The binder covers a largely hydrophobic surface of the twitching motility protein PilT from the Terrabacteria group, made up of exposed strand edges and the helices around them, with charged side chains along its border. It is a 65-residue minibinder with two strands and two helices. All structures and outcomes here come from a structure prediction model, and real binding may differ.

Target sequence: MWARHAATLALRVVPVVPAAVVAQAWRGGRRQARLARFLTGCNIDALDEHQARSAGELLARAGTTDVVDACVVEGALRRRDLVVSSDIDDLSQLAAAVNRRLEIARP

Starting binder sequence: MSNKFAIVFRFPSMDGDTERSVTMAMPAEELERLLDEPSDDEDDESVARAFAARAFSAVLRFRRR

Each variant carries one or more swaps in the binder and is compared with the incumbent, the best design up to that point. The starting binder is the first incumbent.

The first variant combines Phe11Met and Asp36Tyr, and its predicted affinity is about the same as the incumbent's. On the binder's first strand, Phe11 rests against target Val13, whereas the methionine reaches target Leu9, exchanging one greasy contact for another. In the first helix, Asp36 only grazes target Arg34, and the tyrosine is equally peripheral beside target Arg31 and Gln32. Neither swap is kept.

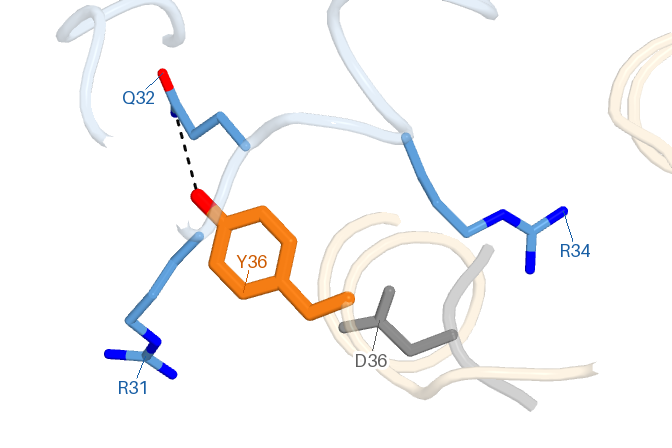
Asp36Tyr near target Arg31, Gln32 and Arg34, with the old side chain gray, the new one orange and target residues blue. In every panel, a dashed line is a polar contact in that particular model; the text counts only contacts that most of the models share.

After Ala25Met and Phe56Gly, the binder is expected to hold the target about as tightly as the incumbent does. Position 25, on the second strand, keeps its backbone hydrogen bond to target Val84, and the methionine adds contact with target Val72 and Leu91. Glycine in the second helix gives up the contact between Phe56 and target Leu9. Gain and loss may cancel, and the incumbent stays.

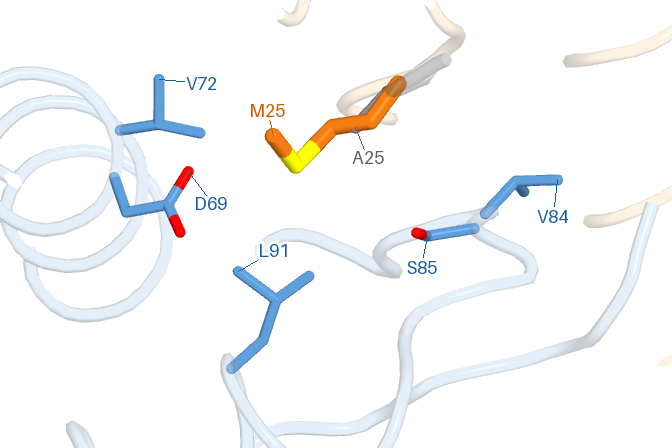
Ala25Met with target Asp69, Val72, Val84, Ser85 and Leu91.

According to the model, Phe5Arg greatly decreases binding. Phe5, on the first strand, sits in a hydrophobic pocket formed by target Val17, Val21, Ala25, Leu35 and Phe38. With arginine there, the model cannot place the binder reliably, plausibly because these side chains offer nothing to compensate a buried charge. The swap is discarded.

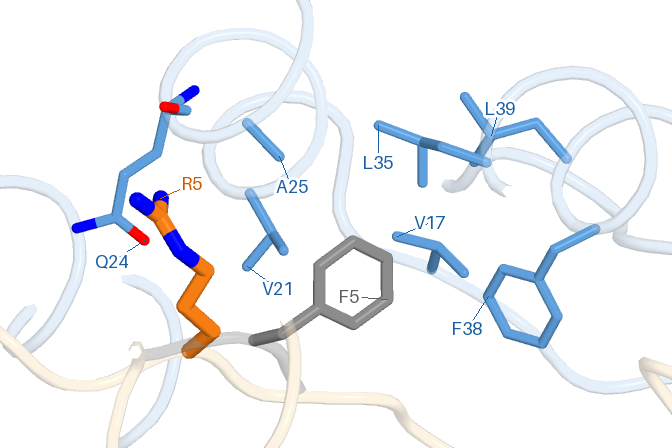
Phe5Arg with target Val17, Val21, Gln24, Ala25, Leu35, Phe38 and Leu39.

The variant with Val22His and Leu35Tyr has a far lower predicted affinity than the incumbent. Binder Val22, on the second strand, touches target Leu82, while binder Leu35, in the first helix, lies against target Arg34, Leu35 and Phe38. The variant has no dependable binding arrangement. Larger, more polar rings may fit these sites poorly, but the responsibility cannot be divided, and both swaps are dropped.

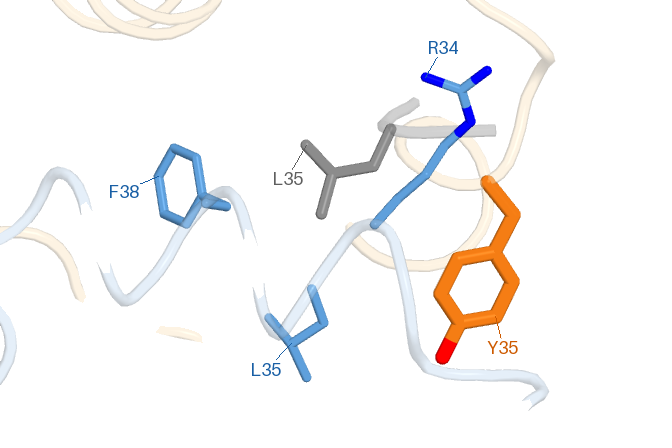
Leu35Tyr, overlaid on the earlier design's pose, with target Arg34, Leu35 and Phe38.

With Arg49Lys and Ala58Met, both in the second helix, the modelled grip on the target is essentially unchanged. Arg49 skims target Ala10 and Leu11, and the lysine settles more closely against Leu11. Methionine meets target Val84, as alanine already does. Elsewhere, binder Phe62 gains target Ala105 while binder Phe51 loses target Phe38. The incumbent stays.

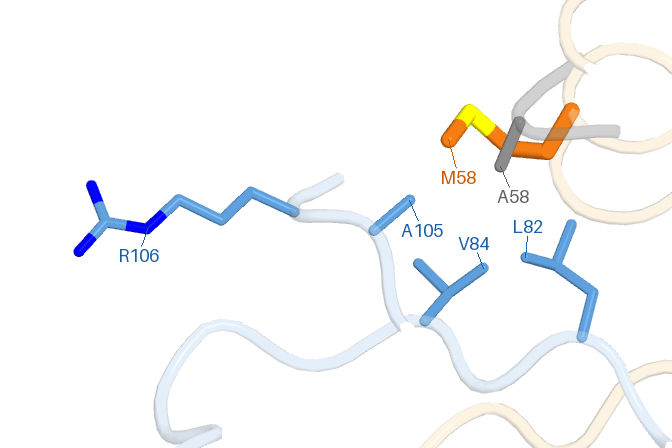
Ala58Met with target Leu82, Val84, Ala105 and Arg106.

Together, Phe5Tyr and Glu32Phe sharply reduce computed binding. Of the pocket that surrounds Phe5, tyrosine retains only target Val21 and Ala25. In the first helix, phenylalanine cannot make the hydrogen bond that Glu32 forms with target Gln32, and it finds little to lean on instead. Either change could contribute, and neither is kept.

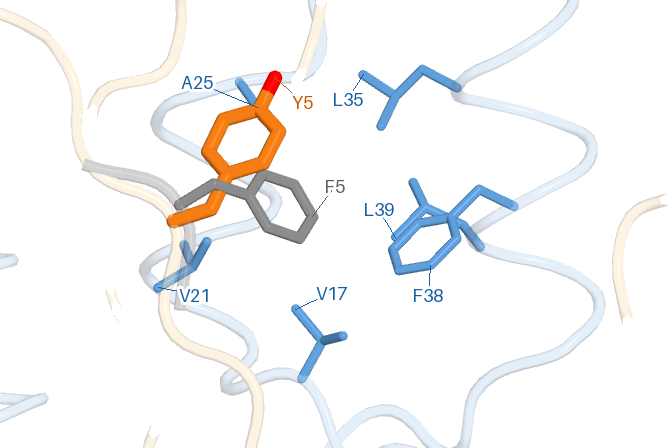
Phe5Tyr with target Val17, Val21, Ala25, Leu35, Phe38 and Leu39.

The Arg10Lys and Leu35Ser variant appears, in the prediction, to have lower affinity than the incumbent. At position 10, on the first strand, both basic residues only brush target Val13 and Arg79. Serine is too short to cover target Arg34, Leu35 and Phe38 as leucine does, and binder Glu32 loses its hydrogen bond to target Gln32. The lost hydrophobic cover is the likelier cause, although it is not isolated. The pair is discarded.

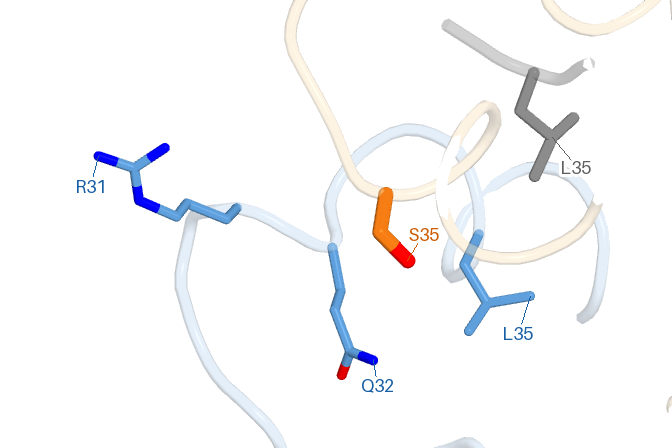
Leu35Ser, with the old binder overlaid on the new pose, beside target Arg31, Gln32 and Leu35.

After Asn3His and Asp44Glu, the binder is predicted to hold on about as firmly as before. Histidine, in the N-terminal loop, keeps the asparagine's contact with target Gln24 and adds a hydrogen bond to it. Glutamate, in the second helix, preserves the salt bridges to target Arg34 and Arg37 and extends to target Phe38, which binder Phe51 no longer touches. The added contacts bring no net benefit, and the incumbent stays.

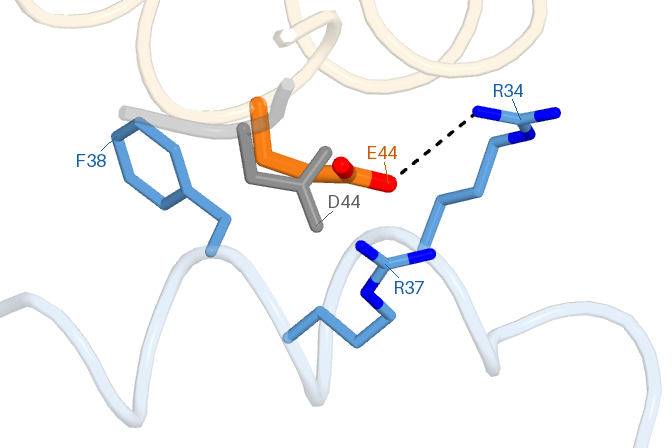
Asp44Glu with target Arg34, Arg37 and Phe38.

In the model, Glu42Asp and Val59Ala leave binding unaffected. Glu42, in the loop between the helices, has no lasting contact with the target, and aspartate only approaches target Arg34. Valine and alanine at position 59, in the second helix, both just graze target Leu82. Little is at stake at either site, and neither swap is carried forward.

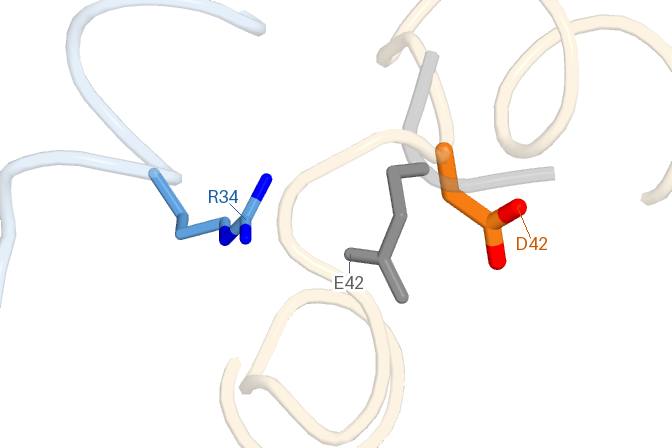
Glu42Asp with target Arg34.

The variant with Phe5Tyr alone has a much lower predicted affinity than the incumbent. This time tyrosine touches the same target residues as phenylalanine, although binder Glu32 loses its hydrogen bond to target Gln32. The contacts hardly explain so large a drop, but burying a hydroxyl among nonpolar side chains could. This swap may also account for much of the earlier loss alongside Glu32Phe. Phe5 stays.

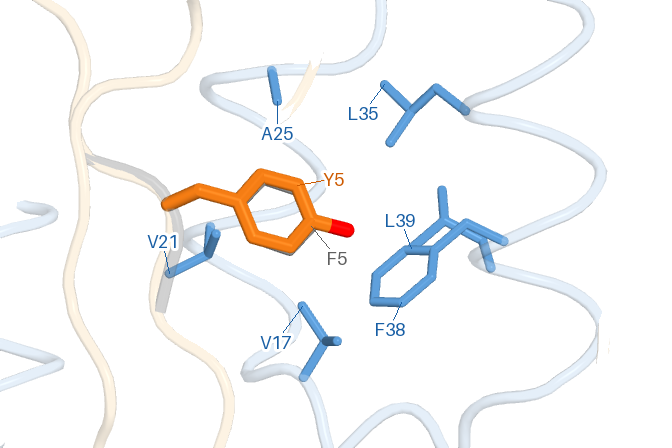
Phe5Tyr with target Val17, Val21, Ala25, Leu35, Phe38 and Leu39.

After Val8Ile and Ala25Val, the binder is expected to hold the target more tightly than the incumbent does. Both positions keep their backbone hydrogen bonds, to target Val16 and Val84 respectively. Isoleucine adds target Pro18 to the valine's contacts with target Val16 and Arg79, and the new Val25 reaches target Leu91. Binder Arg10 now pairs its backbone with target Val14 and lies against target Val16, and binder Phe56 gains target Val13, although binder Ser21 and Val22 loosen from target Leu82. Branched hydrophobic residues favor strands and probably fill these sites better, but neither swap can be credited alone. This variant becomes the incumbent.

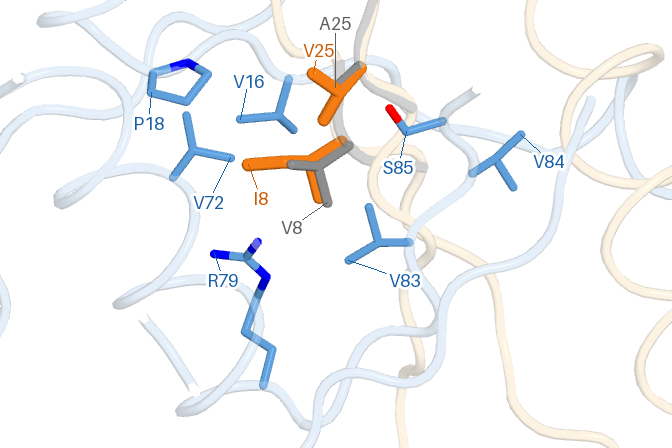
Val8Ile and Ala25Val with target Val16, Pro18, Val72, Arg79, Val83, Val84 and Ser85.

The model predicts that Ala6Arg with Ile8Val greatly weakens binding. Ala6, on the first strand, faces target Val72. Arginine keeps that contact, reaches target Val21 and Val68, hydrogen-bonds to target Gln24 and forms a salt bridge with target Asp69. However, binder Lys4 loses its backbone hydrogen bond to Gln24 and its close fit against target Asp69 and Leu91, suggesting that arginine crowds it out. The return to valine also gives up target Pro18. Both swaps are discarded.

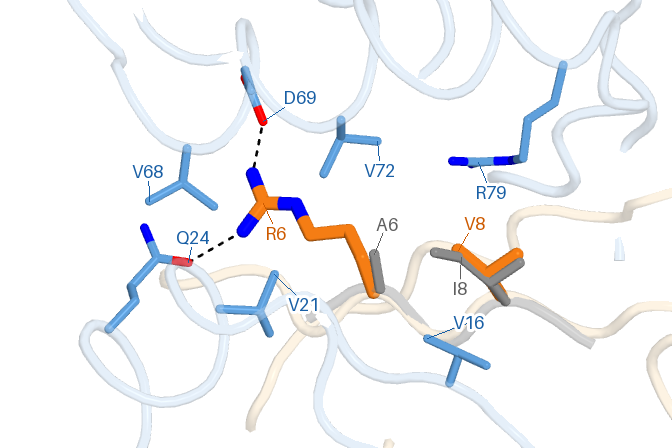
Ala6Arg and Ile8Val with target Val16, Val21, Gln24, Val68, Asp69, Val72 and Arg79.

The Asp36Ala variant's computed affinity is lower than the incumbent's. Both side chains only brush target Arg34, so the local contacts explain little, though a weak charge attraction may be lost. Farther away, binder Arg10 leaves target Val14 and Val16 and sits near the like charge of target Arg79, and binder Phe56 loses target Val13. Asp36 stays.

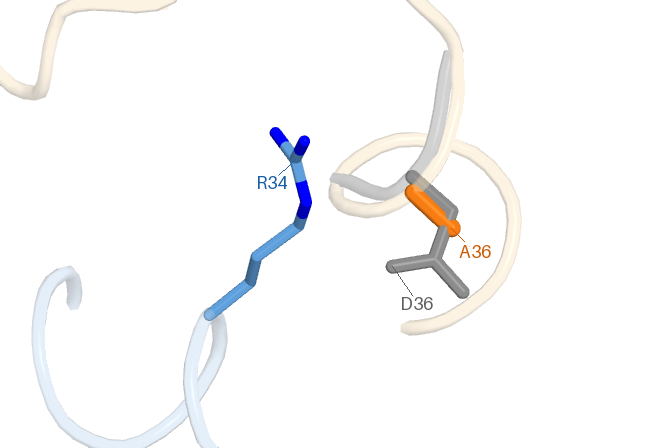
Asp36Ala with target Arg34.

With Ala53Ser, the binder is predicted to hold on more loosely than the incumbent does. Ala53, in the second helix, lightly touches target Ala6 and Ala10, and serine only the latter. Again, binder Arg10 and Phe56 lose their recently gained contacts. Serine is more polar and less suited to a helix, which may unsettle this nonpolar region. The swap is dropped.

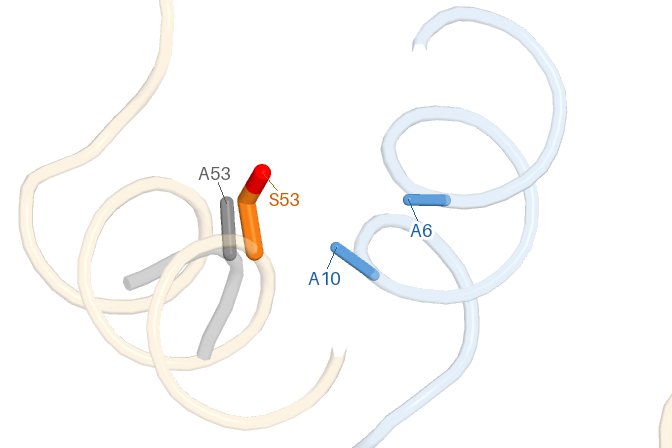
Ala53Ser with target Ala6 and Ala10.

According to the model, Phe5Arg, now made in the current incumbent, decreases binding. The arginine lies against target Val21 and Gln24, abandoning the rest of the hydrophobic pocket. Binder Ser2 forms new hydrogen bonds to target Gln24, Asp66 and Asp69, while binder Asn3 and Lys4 lose contacts. These polar gains apparently cannot replace the buried ring, and Phe5 stays.

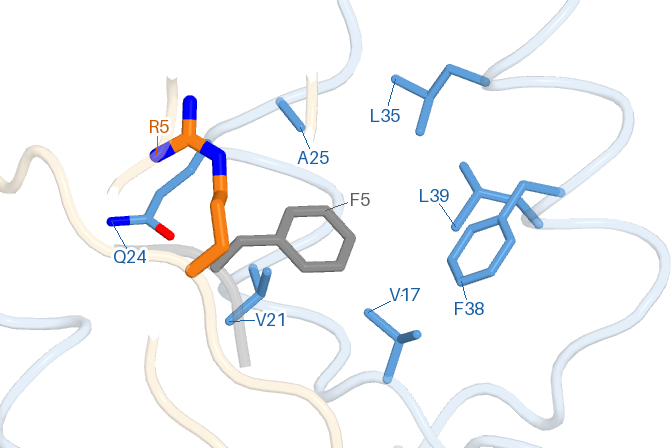
Phe5Arg with target Val17, Val21, Gln24, Ala25, Leu35, Phe38 and Leu39.

The Ala52Gly variant has a lower expected affinity than the incumbent. The methyl group of Ala52 rests on target Ala10, whereas glycine makes no persistent contact and may loosen the second helix. Binder Arg20 gains a salt bridge to target Glu103, but binder Arg10 and Phe56 once more lose their hold on the target stretch that includes Val13, Val14 and Val16. The swap is discarded.

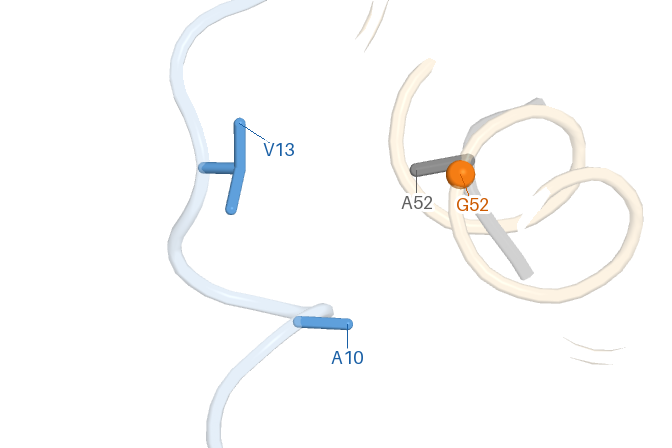
Ala52Gly with target Ala10 and Val13.

After Leu31Met, the modelled hold on the target is about as tight as the incumbent's. Leu31, in the first helix, just reaches target Leu35, while methionine lies against target Phe38. Meanwhile, binder Asp44 loses its salt bridge to target Arg37, and binder Lys4 trades contact with target Leu91 for Asp87. The changes may offset one another, and the incumbent stays.

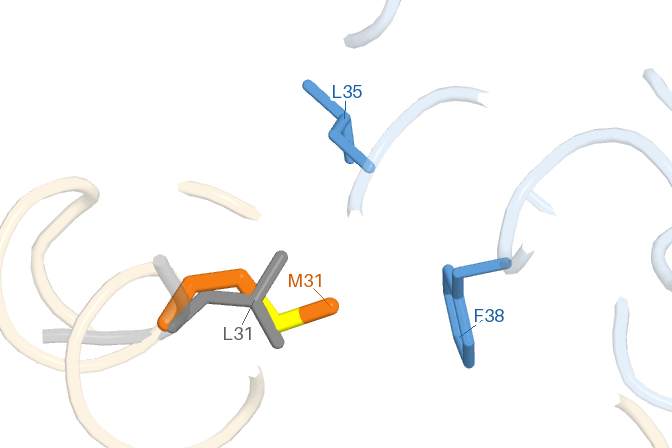
Leu31Met with target Leu35 and Phe38.

The model predicts that Asp44Pro increases binding. Aspartate both touches target Arg37 and forms a salt bridge with it, whereas proline keeps only the touch. Binder Lys4 gains contact with target Asp87, and binder Phe5 loses target Phe38. The contacts do not explain the gain, but proline may stiffen the beginning of the second helix, where an exposed salt bridge could be worth little. This variant becomes the incumbent.

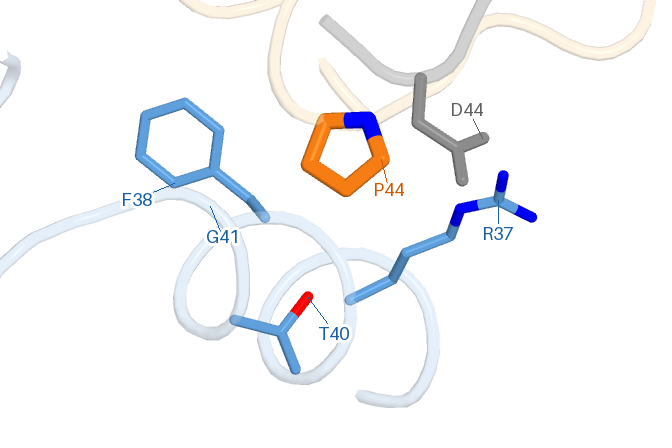
Asp44Pro with target Arg37, Phe38, Thr40 and Gly41.

The best design overall carries Val8Ile, Ala25Val and Asp44Pro. It is predicted to bind far better than the starting binder, with a confidently modelled interface.

Final binder sequence: MSNKFAIIFRFPSMDGDTERSVTMVMPAEELERLLDEPSDDEDPESVARAFAARAFSAVLRFRRR

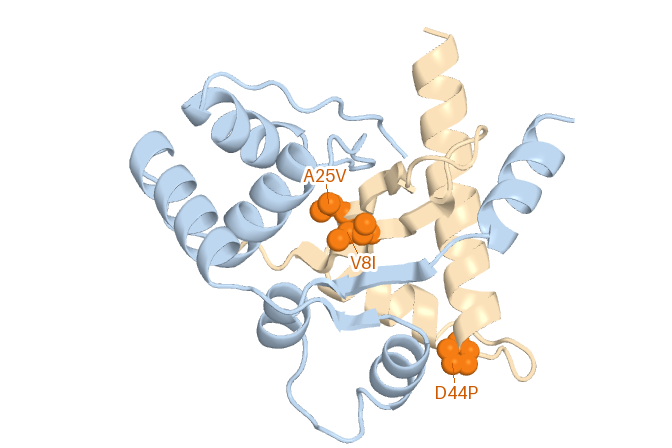
The final complex, with the target pale blue, the binder pale orange and side chains that differ from the start as orange spheres.

For this target, the predictions favor a binder whose strands pair with the target backbone at Val14 and Val16 on one side and Leu82 and Val84 on the other. Binder position 5 is best served by phenylalanine, in the pocket of target Val17, Val21, Ala25 and Leu35, and tyrosine and arginine should be avoided there. Branched hydrophobic residues at binder positions 8 and 25 are favored as a pair, reaching target Pro18 and Leu91. On evidence from combined swaps only, binder position 35 prefers leucine against target Phe38, and position 6 should stay small, leaving room for binder Lys4 beside target Asp69 and Asp90.

In the binder's helices, the predictions favor alanine at positions 52 and 53 near target Ala10, proline at 44, and aspartate over alanine at 36. They discourage trading nonpolar packing or helix-forming residues for polar side chains, even when new hydrogen bonds or salt bridges appear in return.